# Editing a minibinder against a DUF3024 protein

Our starting design is a 94-residue helical minibinder, and its target is a DUF3024 domain-containing protein from Desulfuromonadaceae.

Target sequence: MALPELLKKSAEKLLTEFCSQREPCCEQNHTRLTFRIGGDRVTLIEERWAYLEQGRWLIQPMAQFRYNSGLVQWSLHYFNSSKKCWVFYLNVGPSLDLAKLLRHVDDDPLHMFWS

Starting design: SDLKDSFEFLLSNLEMPISSIDPGDYYKSALFLIFEAKEDEDASDEIKEIANEVEEKVEEAKAKEEKGSASKKEIEKLISEARILVKKAIKLVN

In silico complex, binder last:
Amino acid sequence: MALPELLKKSAEKLLTEFCSQREPCCEQNHTRLTFRIGGDRVTLIEERWAYLEQGRWLIQPMAQFRYNSGLVQWSLHYFNSSKKCWVFYLNVGPSLDLAKLLRHVDDDPLHMFWS
Amino acid sequence: SDLKDSFEFLLSNLEMPISSIDPGDYYKSALFLIFEAKEDEDASDEIKEIANEVEEKVEEAKAKEEKGSASKKEIEKLISEARILVKKAIKLVN
């Protein structure tokens, strides 16, 4: 199910600002942040520049935010490579406030999102 | 389409020399891109079967690298086989 139009535009603005504010720090570390919105999900991606041979971007999952329209809440997920799926992040409950979940990703107290 | 882009990113990532990148980052990225391809609404059963074969090659390479039980040449052969499968998938999406 796709996001309601206003919620999609709000998420786009918030994610664009999140990624833009961190651009200087990411450039120093040879990374960049991008995001994708598809269906009811927003996926935050950290790309890493691999400079030794080819100069290509290595695509790494960082976080996924899923919107539950029935509960009017976002949930935060991390990618588990061993299980090959997005897993609900238990350290913060679902929230109607996407910005709150983004701050948790930024703070990353359990080192689950940033490489 | 997004599906073709996913396989093209995957091919590009698999073409990177394994020794130039943290192995954990390499395999995490590859497995994520395979997952994205398998979740794509446009992925046919044939495309999903190829994605599963790619996944098997990548997982085998990862396991052998983690155990230290294989030479770099053996691991590179597995990844080369995976690249061939990804190229096949790209042609099918076209």

The structures and binding effects described here are all predicted by computation, not measured.

The binder lies against the target's strands. Phe9 on its first helix meets the target's Ile59, and Met16 in the following loop rests against the target's Ala50, Arg56 and Leu58. From the binder's second helix, Phe32 and Phe35 reach the target's Phe79 and Trp86. Its third helix offers Glu55 and Glu59 to the target's Lys84.

Each new design is compared with the working design, the best one so far.

## Design 1: E36R

E36R seems to diminish predicted affinity sharply. Glu36, on the binder's second helix, only grazes the target's Arg36, and the variant cannot be placed reliably. Exchanging an acid for a base near an arginine plausibly introduces repulsion. We keep the starting design.

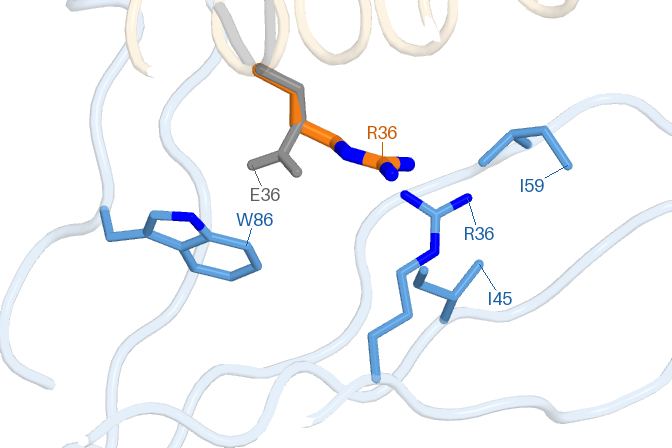
E36R overlaid on the earlier pose near target Arg36 and Trp86, with the old side chain gray, the new one orange and target residues blue. Only one of the repeated predictions is pictured each time, with dashes for its possible hydrogen bonds; the text follows the consensus of the predictions, so the two can differ.

## Design 2: N13F and L31V

With N13F and L31V on the binder, predicted affinity roughly matches the working design. Phenylalanine on the first helix touches the target's Leu58, as asparagine does. On the second helix, valine meets the target's Ser81, whereas leucine skims its Lys84. The binder's Met16 and Ser29 lose contact with Leu58. Gains and losses may cancel, and neither edit is kept.

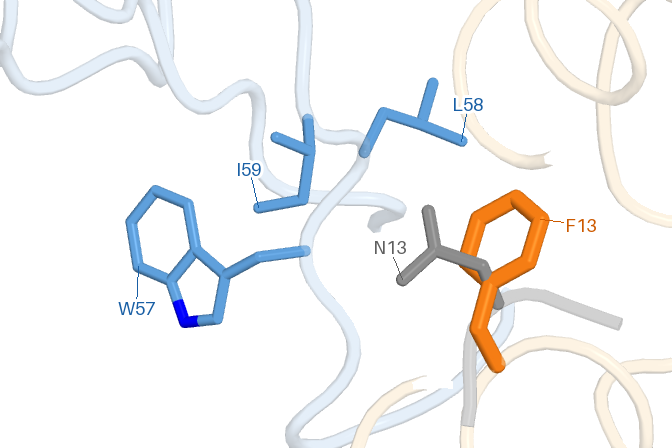
N13F beside target Trp57, Leu58 and Ile59.

## Design 3: M16I

With M16I, the binder appears to bind more tightly in the model. Both side chains at this loop position lie against the target's Ala50, Arg56 and Leu58, and the binder's Asp25 loses a hydrogen bond to the target's Gln60, so the contacts do not explain the gain. Branched isoleucine may settle into place more readily than flexible methionine. M16I enters the working design.

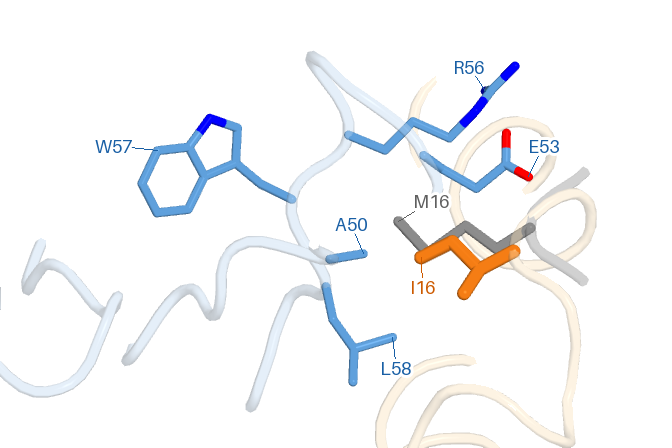
M16I among target Ala50, Arg56 and Leu58.

## Design 4: I16K and D25E

Carrying I16K and D25E, the binder is expected to attach about as firmly. Lysine leaves the target's Ala50 and Leu58, stays against its Arg56 and hydrogen-bonds to its Gln54 backbone. On the second helix, glutamate trades aspartate's backbone hydrogen bond with the target's Gln60 for a salt bridge to its Arg48. The binder shifts, and the new polar contacts may offset lost packing. We keep neither edit.

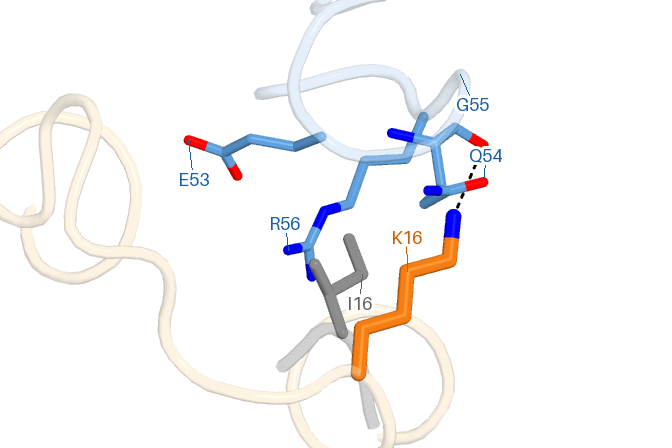
I16K near target Gln54 and Arg56, with the old binder overlaid on the new pose.

## Design 5: S12N

As far as predicted binding goes, S12N is beneficial. Serine on the first helix hydrogen-bonds to the target's Arg56. Asparagine keeps that bond, rests against the arginine and also bonds to the target's Trp57 backbone, a contact the binder's Asn13 gives up. The longer amide seems well suited to this strand's polar groups. S12N is carried forward.

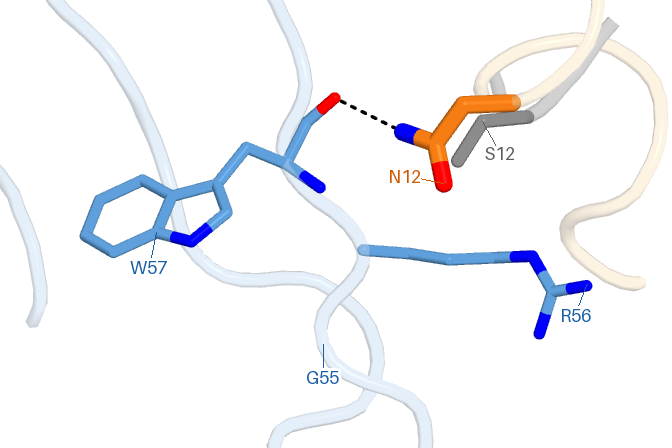
S12N beside target Arg56 and Trp57.

## Design 6: P17F and F32Y

Together, P17F and F32Y seem to diminish predicted affinity greatly. Pro17 in the binder's loop has no consistent partner here, while its Phe32 nestles among the target's Ile59, Pro61, Phe79 and Trp86. The variant has no dependable placement. Burying a hydroxyl in that nonpolar patch could be costly, as could losing proline's rigidity; we cannot separate the two. Both edits are dropped.

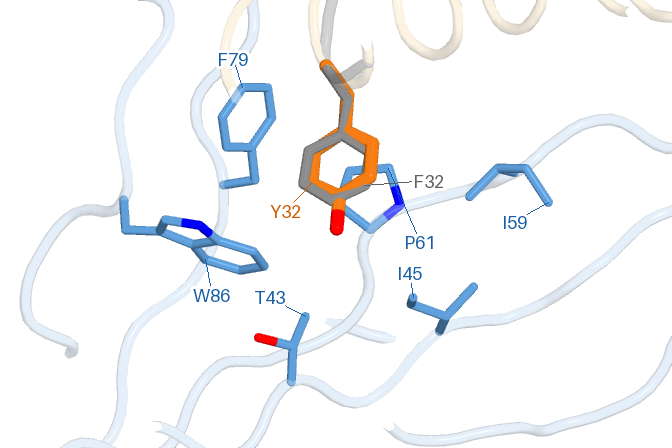
F32Y overlaid on the earlier pose among target Ile59, Pro61, Phe79 and Trp86.

## Design 7: N12K and F35R

With N12K and F35R on the binder, predicted affinity falls far below the working design. The edits remove the asparagine bonded to the target's Arg56 and Trp57 and the ring lying against its Phe79, Lys84, Cys85 and Trp86. No convincing complex emerges. Each edit brings positive charge near a basic target residue, so either could be responsible. Neither is retained.

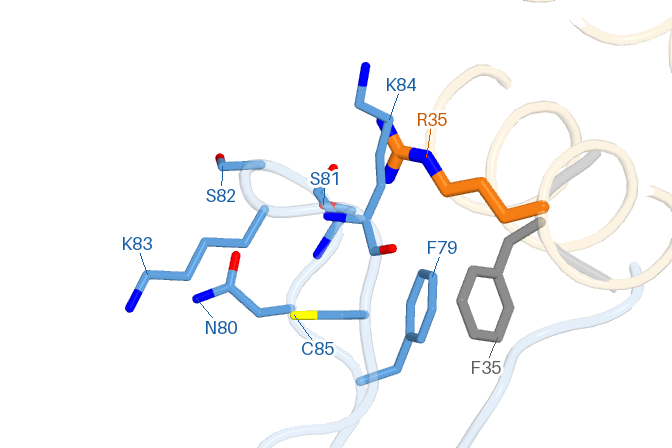
F35R overlaid on the earlier pose near target Phe79, Lys84 and Cys85.

## Design 8: E55Y

With E55Y, the binder appears to bind far less tightly in the model. Glutamate on the third helix both leans against the target's Lys84 and forms a salt bridge with it. Tyrosine preserves only the packing, which suggests that the charge pairing matters. Glu55 stays.

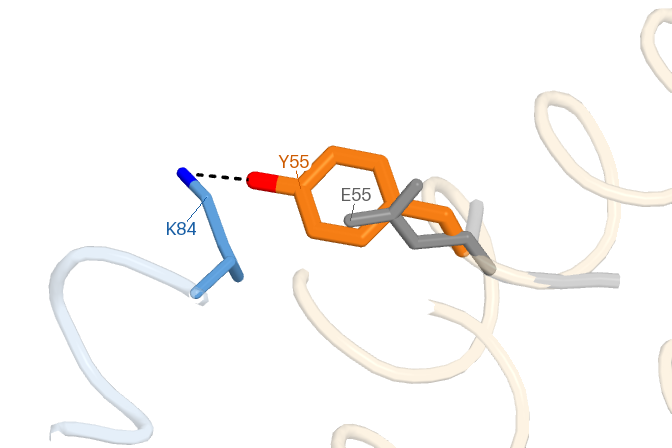
E55Y beside target Lys84.

## Design 9: D2F

Carrying D2F, the binder is expected to attach more firmly. Aspartate at the start of the first helix has no lasting target contact, whereas phenylalanine lies against the target's Arg36 and Ile37. The binder's Ser6 gains a hydrogen bond to that arginine, and its Asn13 bonds to the target's Trp57 and Ile59 backbones. The ring probably anchors this end of the helix. D2F joins the working design.

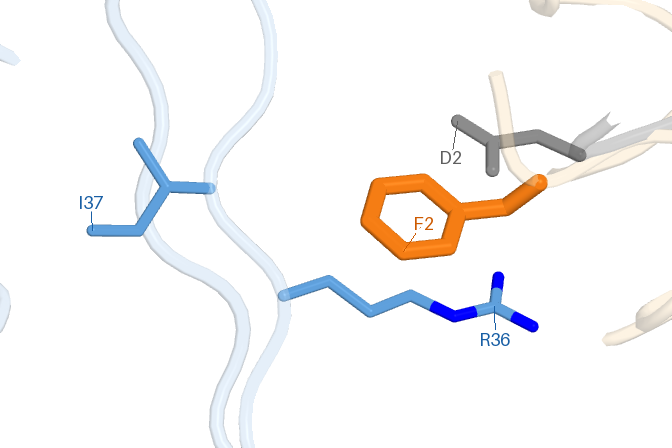
D2F beside target Arg36 and Ile37.

## Design 10: F35H and E41Q

As far as predicted binding goes, F35H with E41Q is strongly beneficial. Histidine keeps phenylalanine's contacts with the target's Phe79 and Cys85, lets go of Trp86 and hydrogen-bonds to the Lys84 backbone. A polar ring may suit a site offering both nonpolar surface and exposed backbone. In a binder loop, Gln41 brushes the target's Met1, where glutamate has no regular partner. The binder's Phe2 and Phe9 also gain contacts around the target's Arg36. Neither edit can take sole credit, and both are carried forward.

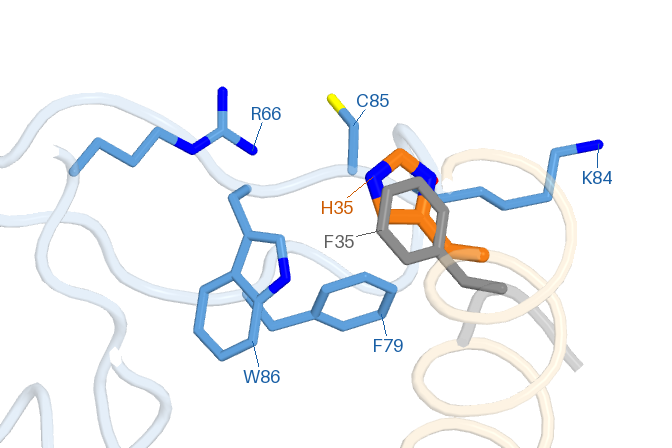
F35H among target Phe79, Lys84, Cys85 and Trp86.

## Design 11: L31A

L31A seems to diminish predicted affinity markedly. Leucine on the second helix now contacts the target's Phe79 and Lys84. Alanine still reaches both, but the binder's Lys28 loses Phe79 and its Glu36 loses a hydrogen bond to the target's Gln64. Since valine was tolerated in an earlier pair, a methyl group may simply be too small here. Leu31 stays.

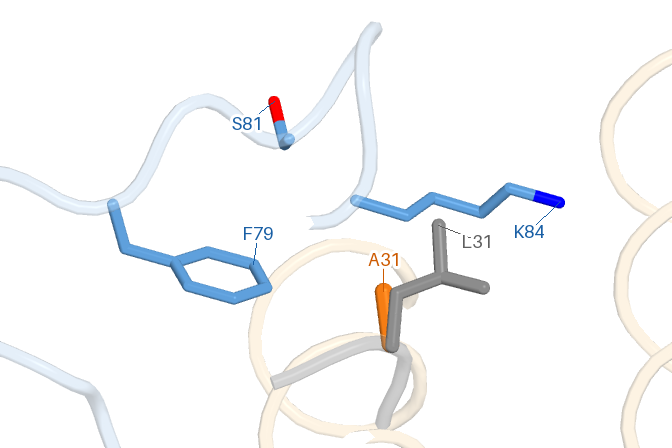
L31A near target Phe79, Ser81 and Lys84.

## Design 12: L31G and E55Y

With L31G and E55Y on the binder, predicted affinity drops steeply from the working design. Glycine loses the target's Lys84 and scarcely reaches its Phe79, while tyrosine again forfeits the Lys84 salt bridge. Glycine also tends to destabilize helices, but E55Y is costly alone, so glycine's share is unknown. Both are set aside.

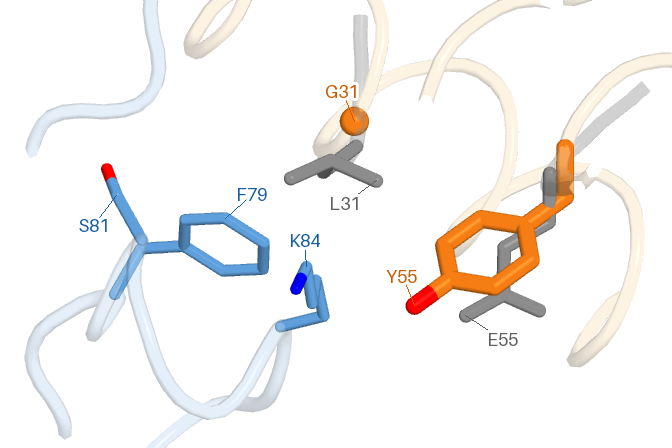
L31G and E55Y around target Phe79, Ser81 and Lys84.

## Design 13: K28A and E39Q

With K28A and E39Q, the binder appears to bind much less tightly in the model. Both sit on the second helix. Lysine's long chain lies along the target's Pro61, Phe79 and Ser81, and alanine holds none of them. Glutamine gives up glutamate's salt bridge with the target's Arg41 and hardly reaches it. Either loss could matter, and we keep neither edit.

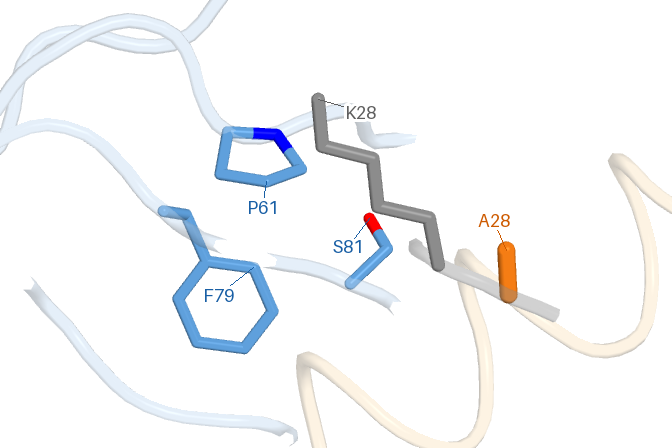
K28A near target Pro61, Phe79 and Ser81.

## Design 14: I21M and E55D

Carrying I21M and E55D, the binder is expected to attach far less firmly. Methionine in the loop keeps isoleucine's contact with the target's Leu58 and adds Ala50. Aspartate retains the salt bridge to the target's Lys84 but loses the packing, and the binder's Lys28 and Leu31 leave the target's Phe79. Charge alone may not suffice at position 55, although methionine could also be responsible. The working design is unchanged.

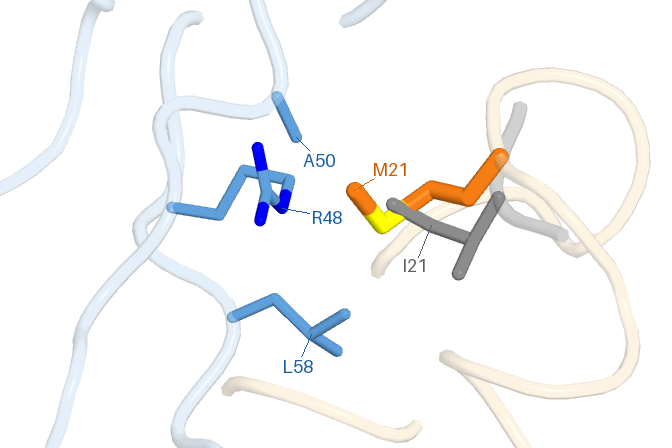
I21M near target Arg48, Ala50 and Leu58.

## Design 15: F2Q

As far as predicted binding goes, F2Q is detrimental. Phenylalanine covers the target's Arg36, Ile37 and Gly38 and makes a backbone hydrogen bond with the arginine. Glutamine keeps only a packing contact with that arginine. As the comparison with aspartate also suggests, this surface seems to prefer a broad nonpolar ring. Phe2 stays.

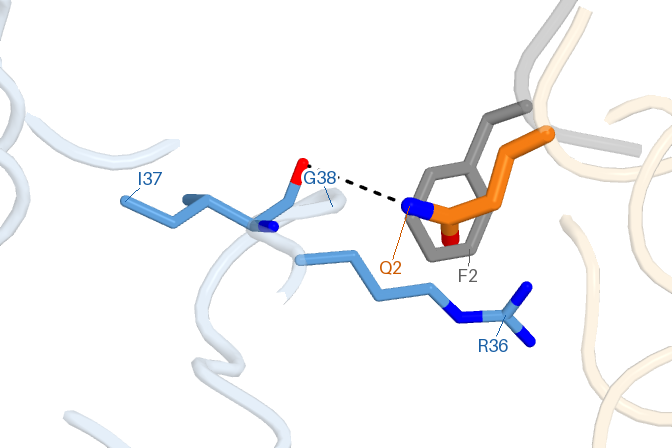
F2Q beside target Arg36, Ile37 and Gly38.

## Design 16: K28I and E39Y

K28I with E39Y seems to diminish predicted affinity substantially. Isoleucine keeps the target's Pro61 and Ser81 but misses Phe79, while tyrosine loses the salt bridge to the target's Arg41 and finds no stable partner. As with K28A and E39Q, reach and charge disappear together, so their effects remain entangled. Both edits are dropped.

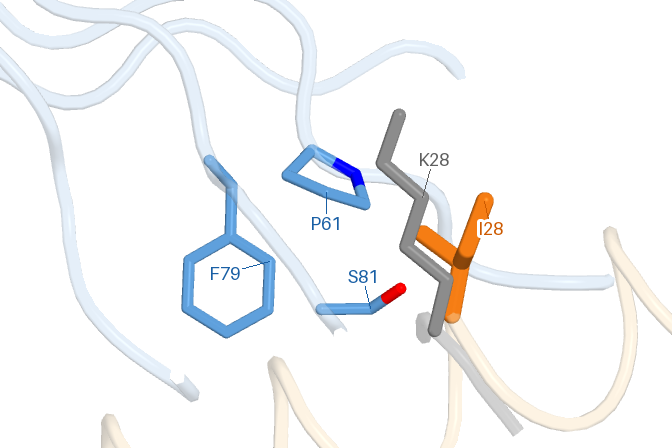
K28I near target Pro61, Phe79 and Ser81.

## Design 17: N13F

With N13F alone on the binder, predicted affinity decreases greatly relative to the working design. Asparagine now touches the target's Leu58 and Ile59 and hydrogen-bonds to the Ile59 backbone. Phenylalanine's ring cannot supply that bond, and the variant finds no reliable position. The same edit was tolerated alongside L31V before this bond appeared, so its cost probably depends on the surrounding interface. Asn13 stays.

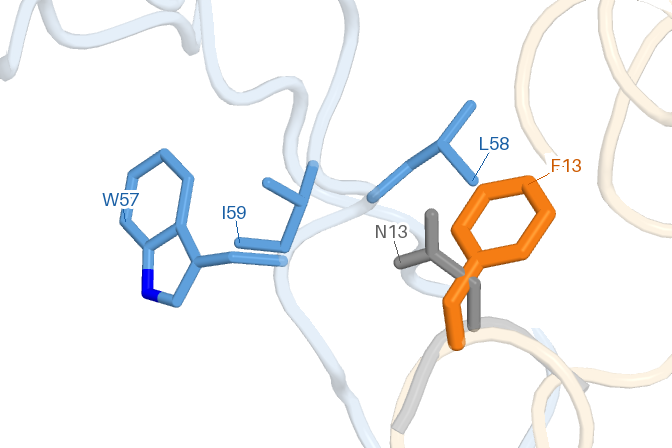
N13F overlaid on the earlier pose beside target Trp57, Leu58 and Ile59.

## Design 18: P17V

With P17V, the binder appears to bind far less tightly in the model. Proline now rests against the target's Glu53, a contact valine does not sustain. Farther away, the binder's Phe2 and Phe9 lose some of their contacts around the target's Arg36. Proline may shape the loop in a way that helps position the first helix. The edit is not kept.

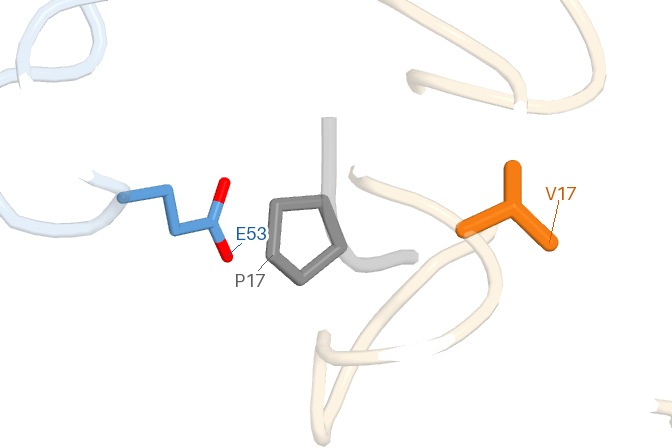
P17V near target Glu53.

## The final design

The best overall is Design 10, which carries D2F, S12N, M16I, F35H and E41Q. It is predicted to bind far better than the starting design, with a confidently modelled interface.

Final design: SFLKDSFEFLLNNLEIPISSIDPGDYYKSALFLIHEAKEDQDASDEIKEIANEVEEKVEEAKAKEEKGSASKKEIEKLISEARILVKKAIKLVN

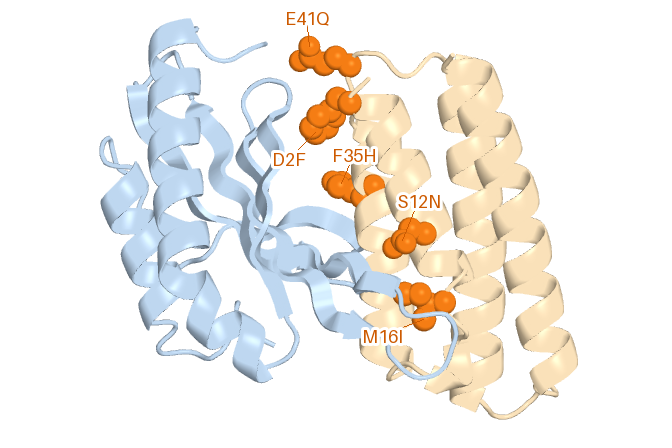
The final complex, with the target pale blue, the binder pale orange and side chains that differ from the start as orange spheres.

## What the target wants

Along the binder's first helix, the predictions favor phenylalanine at position 2, against the target's Arg36 to Gly38, and asparagines at 12 and 13, bonded to the target's Trp57 and Ile59 backbones. In the loop they favor proline at 17 and isoleucine over methionine at 16, although lysine there is tolerated alongside D25E.

The binder's second helix covers the patch around the target's Phe79 and Trp86. The favored arrangement has the long chain of Lys28, an aliphatic residue larger than alanine at 31, the nonpolar ring of Phe32, and His35 together with Gln41. Binder glutamates at 36, 39 and 55 meet the target's Gln64, Arg41 and Lys84, respectively. The evidence for positions 28, 32, 35, 39 and 41 comes only from paired edits, so it is less certain.

The predictions argue against adding positive charge at binder position 36 or at 12 and 35 together, losing the salt bridge at 55, trimming 31 to alanine, and placing a bulky ring at 13 once its asparagine bonds to the target's backbone.